The target is 5-carboxymethyl-2-hydroxymuconate isomerase from Neisseria.

Target sequence: MPHLTVEYGGVEMPQEALPELHQTLLNSGLFEEYDLKIRLCRYEQADYLVGGSKQAFAHLTLRLLEGRSESAQAELSRALAETVQKLTAQAPSIQISVDLCDMVRATYTKTHR

Starting antibody Fv, numbered sequentially along each chain: VH: EVKLLESGPGLVQPSQTLSLTCTVSGFSLTGSIVSWVRQPPGKGLEWIAAIKVLGGTKYNSALKSRLSINRDTSKSQVFLKMNSLQTEDTAIYFCTRLDTRTYVTYWGPGTMVTVSS VL: DIQMTQSPPSLSASLGDKVTITCQASQDVYKFLAWYQQKPGKAPRQLIRYTSDLSLGTPSRFSGSGSGRDFSFSISNVASEDIASYYCLQYYRPQTFGAGTKLEIK

Computed backbone of the complex, before any changes:
């Protein structure tokens, strides 16, 4: 059920990015591993602006089912941001943001074959 | 600075319930994974259970039916209960802390638990 | 779930030798592997985390390498204070120790 999307530009993600993000979610204790879905979405220089320029950025959106406390979500948001800070330490300047979005149980549907 | 200290009953009889407490200082429980690890005399290390950053629990699959791990973050304590003790449960029991940012681990000194009639 | 096969179960070395211990995971653990030293009567001490990162106070003669399923730990220039048991630990999910390797000095 949780979906993590990482939109980024102006920086390269190292090959350990996905396992590190996966581990951050697992370490929270909020999710079963089977349910974790993570994807990286890279934007080319021509396709983004940050503050009117090409400063590096990474924006994380985690969509998860409702019912977790604000304090738990705030801690997870901070943990994800710290993971991205570590993964992008080679970038001299980068803006990193994380947003957690509750999904409504009544309108969430998951099927599996 | 970072300290963990286990406390427990020492000697218990078979079929009783083990209750262990790990008291921690120098870090927040909500920023770490705390585990219990045991070591029978002369044998290797066996991971037993963990309580994760936001309170989720995981158990060693061979032991899970007998285990319960809980915490009280306001008292900086982690608790382990193990039901239906047998002599094979005789071991030193350690609590450990894994810092999820640095992957550094800290260990308590351990507490000996002997299961014997 | 994830099994760790550690080899050898024991080693006998002379002072100044290089020794190598291996661990194989039954599943991919990426780089989430640590190495611990345990001296008799003491709690284990972390020597290496994240496959190859030396923990604070670990002498540089200790090293780790590998990824995925196959990992190695080496001690160069073995010293008398290295007499101990050594364990690998995967911590990708949840945690699994290798069976251990006892190092003795001839």
């Amino acid at each position: 059920m949780p979906h993590l999307t990482v939109e980024y530009g102006g920086v390269e993600m190292p090959q350990e990015a996905l396992p590190e993000l996966h581990q951050t979610l697992l370490n929270s204790g909020l999710f079963e591993e089977y349910d974790l879905k993570i994807r990286l979405c890279r934007y080319e220089q021509a396709d983004y602006l940050v503050g009117g320029s090409k400063q590096a950025f990474a924006h994380l959106t985690l969509r998860l089912l409702e019912g977790r406390s604000e304090s738990a979500q705030a801690e997870l948001s901070r943990a994800l941001a710290e993971t991205v800070q570590k993964l992008t330490a080679q970038a001299p300047s980068i803006q990193i943001s994380v947003d957690l979005c509750d999904m409504v149980r009544a309108t969430y549907t998951k099927t599996h074959r | 600075e970072v300290k963990l200290l286990e406390s427990g009953p020492g000697l218990v009889q078979p079929s009783q319930t083990l209750s262990l407490t790990c008291t921690v200082s120098g870090f927040s429980l909500t920023g770490s994974i705390v585990s219990w690890v045991r070591q029978p005399p002369g044998k290797g290390l066996e991971w037993i259970a963990a309580i994760k950053v936001l309170g989720g629990t995981k158990y060693n699959s061979a032991l899970k039916s007998r285990l319960s791990i809980n915490r009280d973050t306001s008292k900086s304590q982690v608790f382990l209960k193990m039901n239906s003790l047998q002599t094979e449960d005789t071991a030193i029991y350690f609590c450990t802390r894994l810092d999820t940012r640095t992957y550094v681990t800290y260990w308590g000194p351990g507490t000996m638990v002997t299961v014997s009639s | 779930d994830i099994q760790m096969t550690q080899s050898p179960p024991s080693l006998s070395a002379s002072l100044g030798d290089k020794v190598t211990i291996t661990c194989q995971a039954s599943q991919d653990v990426y780089k989430f592997l640590a190495w611990y030293q345990q001296k008799p009567g003491k709690a284990p001490r972390q020597l290496i985390r994240y496959t190859s990162d030396l923990s604070l106070g670990t002498p540089s003669r200790f090293s780790g390498s590998g990824s995925g399923r196959d990992f190695s730990f080496s001690i160069s220039n073995v010293a008398s204070e290295d007499i101990a048991s050594y364990y690998c630990l995967q911590y990708y999910r949840p945690q699994t120790f290798g069976a251990g390797t006892k190092l003795e000095i001839k």

Every structure and every change in binding described here is a prediction, not a measurement.

## Mutant 1

The starting design is the first reference. Heavy Leu54 lies against target Ser28, Leu30, Ala72 and Glu75, heavy Thr100 touches Asn27, and the light Tyr91 backbone hydrogen-bonds to Gln23. Do heavy Leu54Ile and Thr100Ile with light Tyr91His improve, impair or maintain predicted binding?

Result: They likely impair it greatly. No reliable pose emerges, so contacts cannot identify the cause.

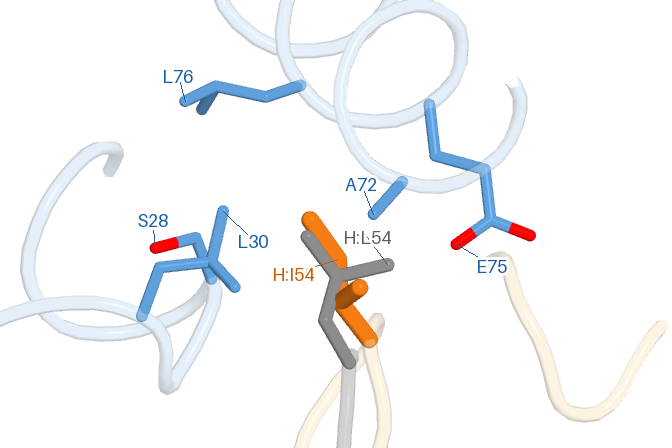
Heavy Leu54Ile near target Ser28, Leu30, Ala72 and Glu75, with the old side chain gray, the new one orange and the target blue. Each close-up shows one of several predicted models, with close polar atoms joined by dashes; a bond that most other predictions lack is treated as absent in the text.

## Mutant 2

Heavy Lys58 and Arg101 form salt bridges with target Glu32 and Glu82, while light Tyr92 hydrogen-bonds to His22 and Glu33. Do heavy Lys58His and Arg101His with light Tyr92Gln bring stronger predicted binding?

Result: No, predicted binding weakens sharply, and the placement is uncertain. Histidine is short and mostly neutral, so it may replace these charges poorly.

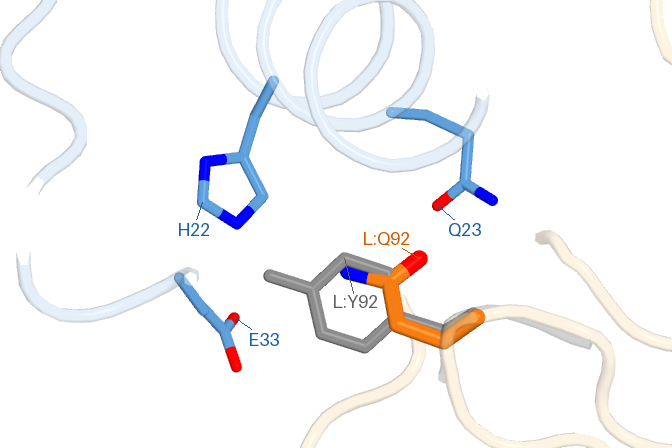
Light Tyr92Gln, overlaid on the reference pose, near target His22, Gln23 and Glu33.

## Mutant 3

Heavy Ile33 and Lys52 both touch target Asn27, Lys52 also hydrogen-bonds to the Leu26 backbone, and heavy Tyr103 hydrogen-bonds to Glu20. Should heavy Ile33Thr, Lys52Ser and Tyr103Glu be considered a downgrade?

Result: Yes, a large predicted downgrade, without a trustworthy pose. Glu103 may repel target Glu20, and the smaller side chains may leave Asn27 uncovered.

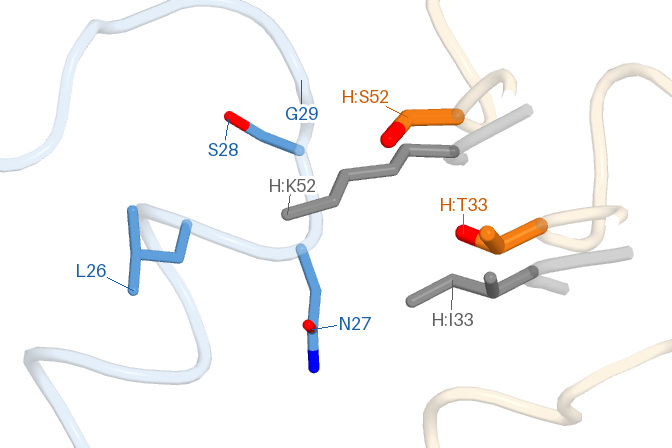
Heavy Lys52Ser and Ile33Thr near target Leu26 to Gly29.

## Mutant 4

Heavy Lys52 and Val53 meet target Asn27. Heavy Arg101 pairs with Glu82 but sits near the like-charged Arg78, and heavy Val104 has no steady contact. What is the predicted outcome of heavy Lys52Leu, Val53Leu, Arg101Ser and Val104Phe?

Result: No meaningful predicted shift. Leu52 touches only Gly29, Leu53 adds Ser28, and the Ser101 backbone bonds to Lys86. The salt bridges to Glu82 and Glu32 disappear, so gains and losses may cancel.

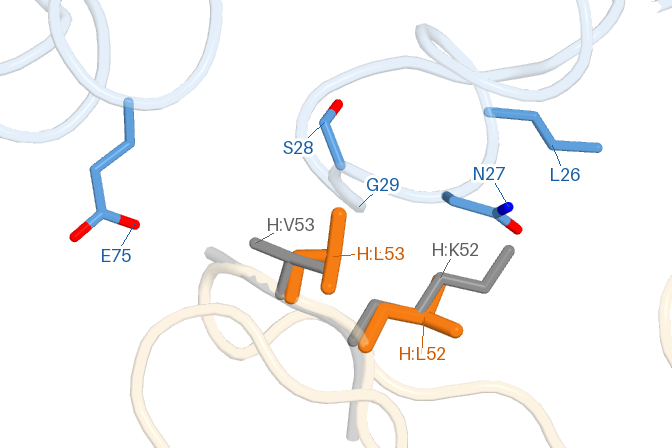
Heavy Lys52Leu and Val53Leu near target Leu26 to Gly29 and Glu75.

## Mutant 5

Heavy Ser32 has no steady contact, heavy Lys52 spans target Leu26, Asn27 and Gly29, and light Tyr91 bonds to Gln23 through its backbone. Estimate how heavy Ser32Ala and Lys52Gly with light Tyr91Phe affect binding.

Result: They likely impair it. Gly52 and Phe91 only graze the target, and heavy Val53 stops packing on Asn27. New contacts at Glu16, Glu20 and Lys86 apparently cannot compensate.

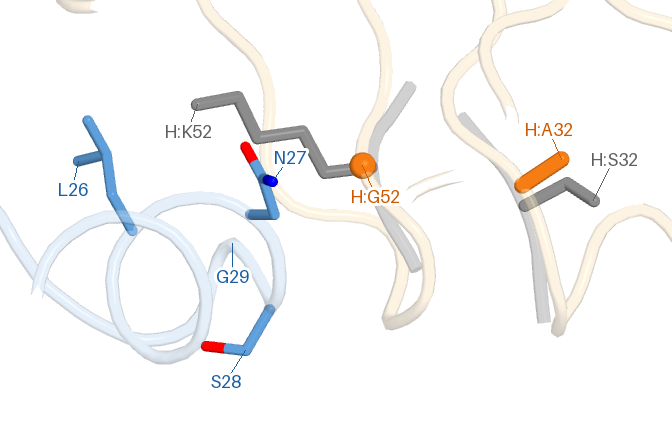
Heavy Lys52Gly and Ser32Ala near target Leu26 to Gly29.

## Mutant 6

Heavy Ile33 and Lys52 flank target Asn27, and light Tyr92 rests on His22. Do heavy Ile33Tyr and Lys52Met with light Tyr92Leu strengthen predicted binding?

Result: No, predicted binding is far weaker, with no dependable pose. Tyr33 may crowd Asn27, and Leu92 offers His22 no ring.

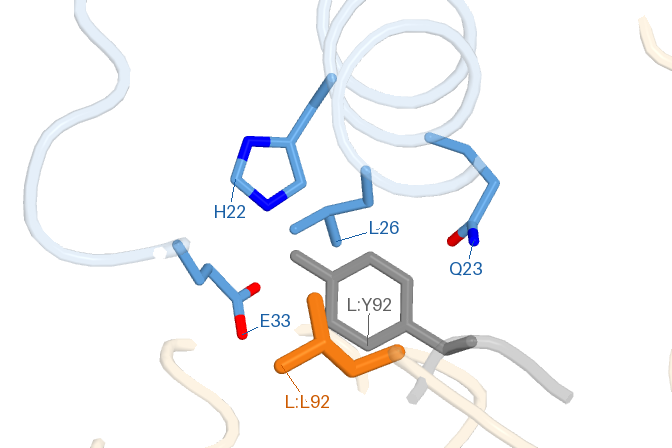
Light Tyr92Leu near target His22, Gln23, Leu26 and Glu33.

## Mutant 7

Heavy Leu54 sits between target Leu30 and Ala72, heavy Thr100 touches Asn27, and light Tyr30 covers Pro19. Would heavy Leu54Tyr and Thr100His with light Tyr30Trp be a downgrade?

Result: Yes, a steep predicted downgrade, and the pose is unresolved. Each edit adds bulk at an existing contact, so crowding is plausible.

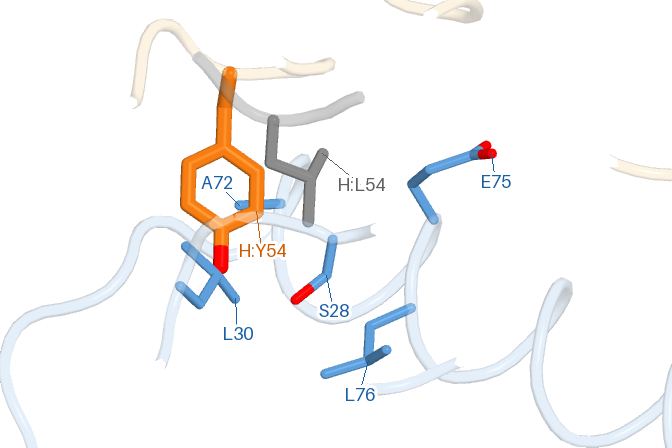
Heavy Leu54Tyr, overlaid on the reference pose, near target Ser28, Leu30, Ala72 and Glu75.

## Mutant 8

Heavy Lys52 and Leu54 bond to the target backbone at Leu26 and Ser28. Heavy Tyr103 and light Phe32 meet Glu20, with Phe32 also covering Pro19 and Gln23. What is predicted for heavy Lys52Gln, Leu54Tyr and Tyr103Gln with light Phe32His?

Result: A large reduction in predicted binding. Without a credible pose, the effects of these edits cannot be separated.

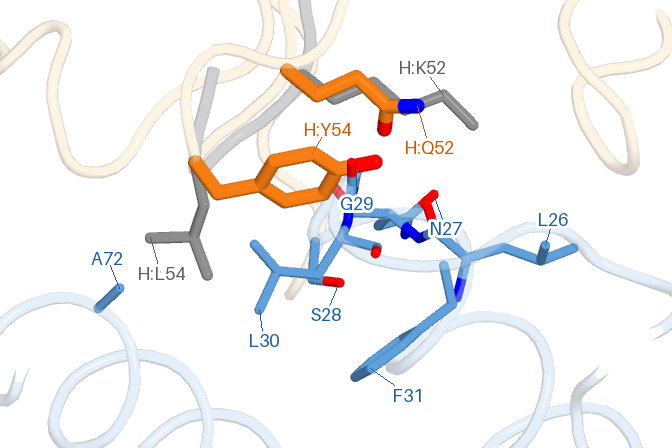
Heavy Leu54Tyr and Lys52Gln, overlaid on the reference pose, near target Leu26 to Phe31 and Ala72.

## Mutant 9

Heavy Lys52 and Val53 touch target Asn27, heavy Gly55 grazes Ser28, and heavy Arg101 pairs with Glu82. Estimate the effect of heavy Lys52Tyr, Val53Tyr, Gly55Leu and Arg101Tyr.

Result: They likely maintain binding. Tyr52 covers Asn27 and Gly29, Tyr53 covers Asn27 and Ser28, and Tyr101 lies on Glu82 and Lys86. This packing may offset the lost salt bridge and the lost hydrogen bonds to Leu26 and Asn27.

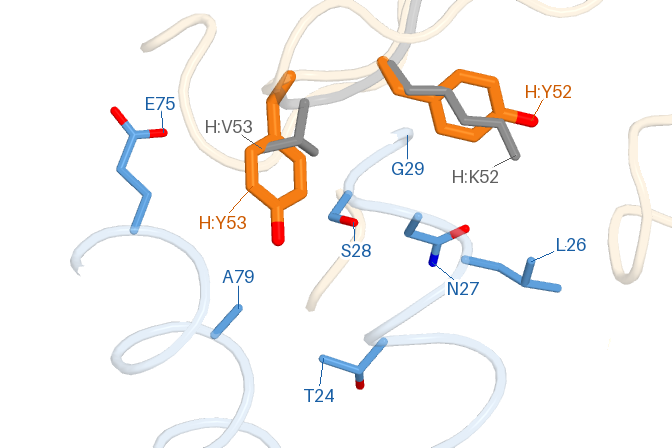
Heavy Lys52Tyr and Val53Tyr near target Thr24, Leu26 to Gly29, Glu75 and Ala79.

## Mutant 10

Heavy Lys52 bonds to target Leu26 and packs on Asn27 and Gly29, while heavy Val53 pairs its backbone with Asn27. Do heavy Lys52Phe and Val53Ser bring stronger predicted binding?

Result: Yes, predicted binding is stronger, and this mutant becomes the reference. Phe52 covers Asn27 and Gly29, and Ser53 keeps the backbone pairing while adding a hydrogen bond to the Asn27 backbone. Heavy Tyr103 switches from Glu20 to Asn27. A flat ring beside a small hydroxyl seems to suit this helix end, though neither edit is tested alone.

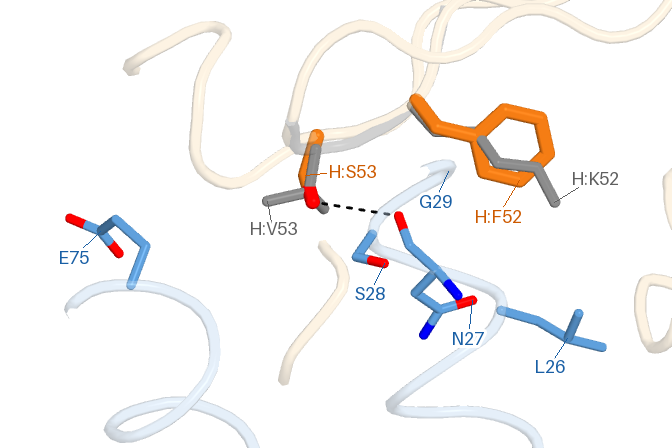
Heavy Lys52Phe and Val53Ser near target Leu26 to Gly29 and Glu75.

## Mutant 11

Heavy Ile33 touches target Asn27, heavy Leu98 has no steady contact, and heavy Arg101 pairs with Glu82 and now bonds to Lys86 through its backbone. Are heavy Ile33Val, Leu98Gln and Arg101Ile a downgrade?

Result: No, a predicted upgrade, and all three carry into the new reference. Val33 still touches Asn27, and Gln98 makes no lasting contact. Ile101 packs on Glu82 and Lys86, perhaps suiting their carbon stems without adding charge near Arg78 and Lys86. Heavy Tyr103 returns to Glu20, and light Lys31 gains a salt bridge with Glu16.

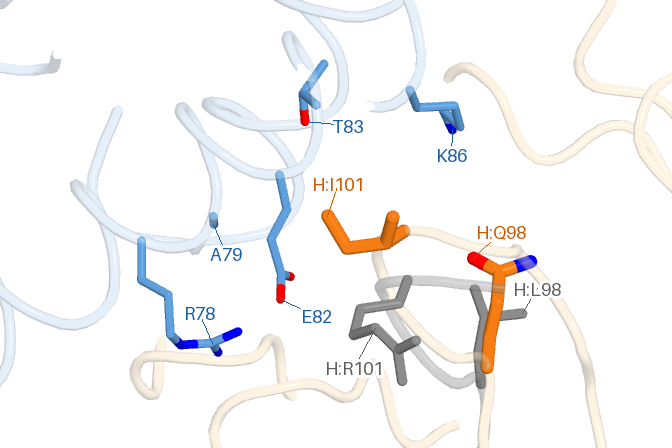
Heavy Arg101Ile and Leu98Gln with target Arg78, Ala79, Glu82, Thr83 and Lys86.

## Mutant 12

Heavy Thr30 grazes target Glu75, heavy Thr100 touches Asn27, and heavy Val104 has no steady contact. Light Tyr92 now just packs on His22 and bonds to Gln23 through its backbone. What is the predicted outcome of heavy Thr30Ser, Thr100Val and Val104Glu with light Tyr92Phe?

Result: A predicted improvement, so all four join the reference. Ser30 packs on Glu75, Val100 keeps Asn27, and Phe92 adds packing on Gln23. The tyrosine hydroxyl, no longer bonded to the target, may have been dispensable. Contacts reveal no role for Glu104.

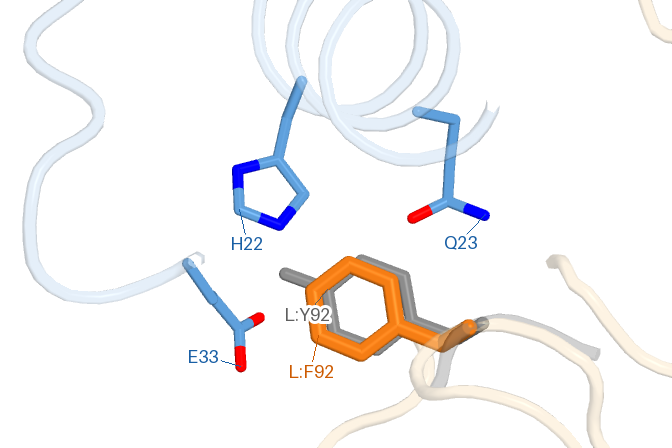
Light Tyr92Phe near target His22, Gln23 and Glu33.

## Mutant 13

Heavy Val33 and Ser53 meet target Asn27, and light Phe92 covers His22 and Gln23. Estimate the effect of heavy Val33Asn and Ser53Tyr with light Phe92Ser.

Result: They likely impair binding severely. Asn33 hardly reaches Asn27, and Ser92 keeps only its backbone bond. Tyr53 reaches Thr24 and Ala79, but the backbone pairings of heavy 53 and 54 vanish, suggesting that the ring displaces their loop.

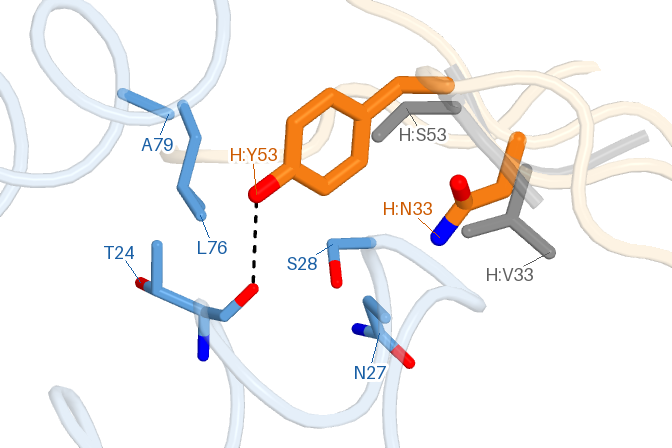
Heavy Ser53Tyr and Val33Asn near target Thr24, Asn27, Ser28, Leu76 and Ala79.

## Mutant 14

Heavy Ser53 and Val100 contact target Asn27, heavy Ile101 lies on Glu82 and Lys86, and light Phe92 covers His22 and Gln23. Do heavy Ser53Leu, Val100Thr and Ile101Lys with light Phe92Tyr strengthen predicted binding?

Result: No, predicted binding falls sharply. Leu53 lacks serine's extra hydrogen bond, and Lys101 stops packing on Lys86. Tyr92 gains a bond to His22 but loses its backbone bond to Gln23. These losses may add up.

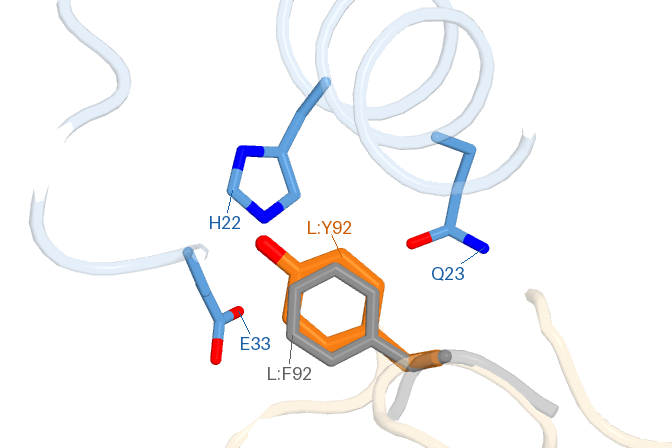
Light Phe92Tyr near target His22, Gln23 and Glu33.

## Mutant 15

Heavy Phe52 covers target Asn27 and Gly29, heavy Ser53 bonds to Asn27, and heavy Ile101 touches Glu82 and Lys86. Should heavy Phe52Leu, Ser53Lys and Ile101Lys count as a downgrade?

Result: Yes, a large predicted downgrade, although Lys53 and Lys101 form salt bridges with Glu75 and Glu82. Leu52 leaves Asn27, and serine's extra bond and the Lys86 contacts disappear. Exposed charge pairs, which compete with water, may not repay those losses.

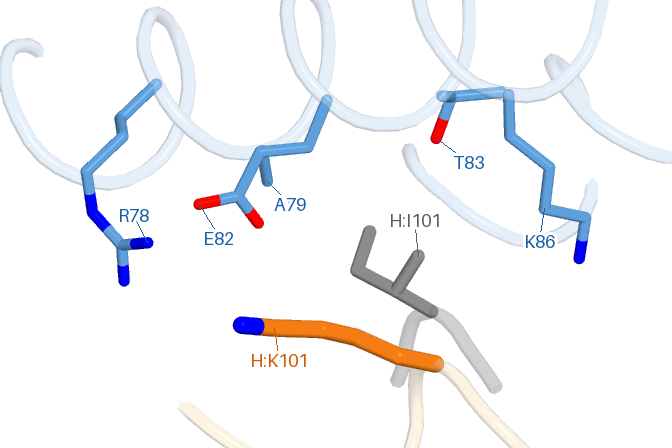
Heavy Ile101Lys near target Arg78, Ala79, Glu82, Thr83 and Lys86.

## Mutant 16

Heavy Val33, Phe52 and Ser53 all meet target Asn27. What is the predicted outcome of heavy Val33Ile, Phe52Leu and Ser53Leu?

Result: A reduction in predicted binding. Ile33 and Leu52 still touch Asn27, but heavy Val100 no longer does, and Leu53 trades a hydrogen bond for packing on Ser28. The fit around Asn27 probably loosens.

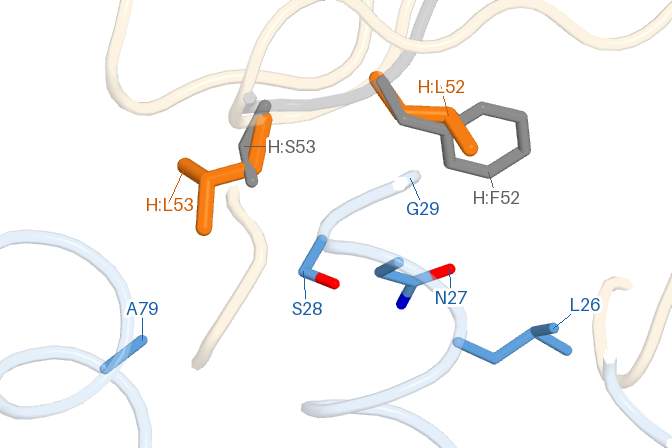
Heavy Phe52Leu and Ser53Leu near target Leu26 to Gly29 and Ala79.

## Mutant 17

Heavy Phe52 covers target Asn27, heavy Gln98 grazes it, heavy Ile101 lies on Glu82 and Lys86, and light Phe92 covers His22 and Gln23. Estimate the effect of heavy Phe52Leu, Gln98Leu and Ile101Ser with light Phe92Tyr.

Result: They likely impair binding greatly. Tyr92 keeps its contacts, but Leu52 and Leu98 miss Asn27, and Ser101 retains only a backbone bond. Contacts with Ala72 and Glu32 also go, as does light Tyr91's bond to Gln23, suggesting widespread loosening.

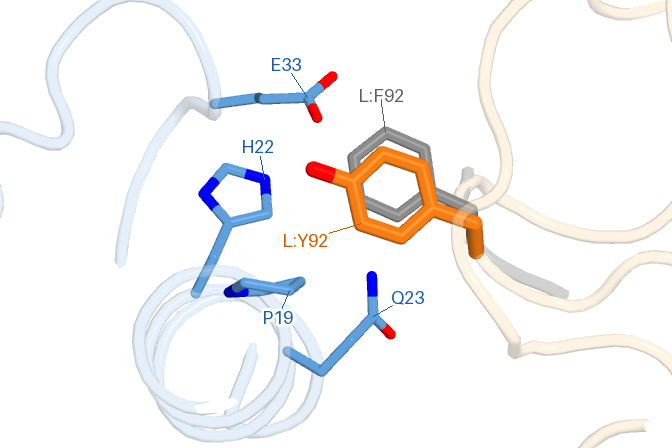
Light Phe92Tyr near target Pro19, His22, Gln23 and Glu33.

## Mutant 18

Heavy Leu54 nestles among target Ser28, Leu30, Ala72, Glu75 and Leu76. Heavy Lys58 pairs with Glu32, heavy Ile101 touches Glu82 and Lys86, and light Phe92 covers His22 and Gln23. Do heavy Leu54Tyr, Lys58Glu and Ile101Asp with light Phe92Tyr bring stronger predicted binding?

Result: No, predicted binding is far weaker, and the antibody adopts a different pose, with Tyr54 near Val11 and Asp101 paired with Arg42. At the original site the new acids would face Glu32 and Glu82, so repulsion may contribute.

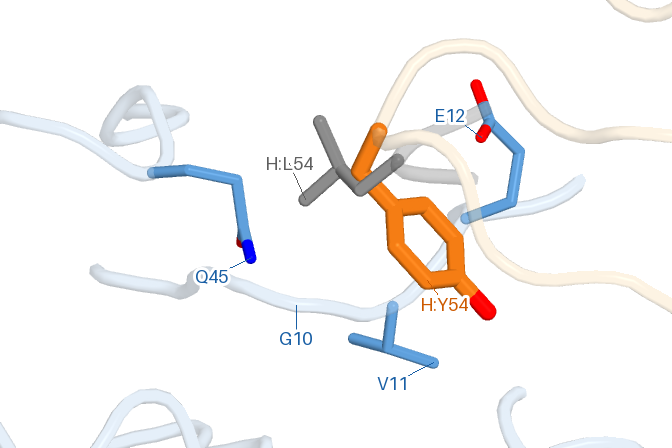
Heavy Leu54Tyr, with the reference overlaid on the mutant's pose, near target Gly10, Val11, Glu12 and Gln45.

## What the predictions favor

Mutant 12 is the best design overall, combining the edits of mutants 10, 11 and 12. It is predicted to bind far better than the start, through a confidently modelled interface.

Final sequences: VH: EVKLLESGPGLVQPSQTLSLTCTVSGFSLSGSVVSWVRQPPGKGLEWIAAIFSLGGTKYNSALKSRLSINRDTSKSQVFLKMNSLQTEDTAIYFCTRQDVITYETYWGPGTMVTVSS VL: DIQMTQSPPSLSASLGDKVTITCQASQDVYKFLAWYQQKPGKAPRQLIRYTSDLSLGTPSRFSGSGSGRDFSFSISNVASEDIASYYCLQYFRPQTFGAGTKLEIK

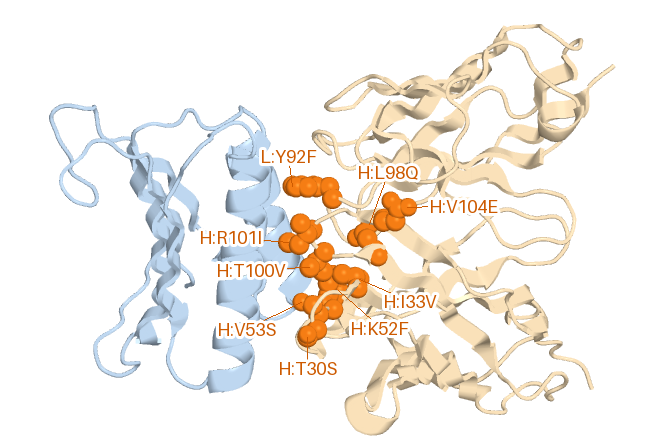
The final complex, with the target pale blue, the antibody pale orange and the side chains changed from the start as orange spheres.

Because edits come in groups, each preference is an inference. Around target Asn27, the predictions favor an aromatic ring at heavy 52, serine at heavy 53, and compact valines at heavy 33 and 100. They favor keeping heavy Leu54, which bonds to the Ser28 backbone and packs among Leu30, Ala72 and Leu76, and an uncharged, nonpolar heavy 101 against Glu82 and Lys86.

Along target Pro19 to Gln23, they favor aromatic side chains: light Tyr30, Phe32, Tyr91 and Phe92, with light Tyr50 and heavy Tyr103 hydrogen-bonding to Glu20. Heavy Lys58 and light Arg93 supply positive partners for Glu32 and Glu33.

The predictions disfavor combinations that replace heavy Leu54, strip the ring from light 92, cut heavy 52 down to glycine or serine, or point acids at the target's glutamates. They also disfavor giving up close packing and backbone hydrogen bonds for extra salt bridges.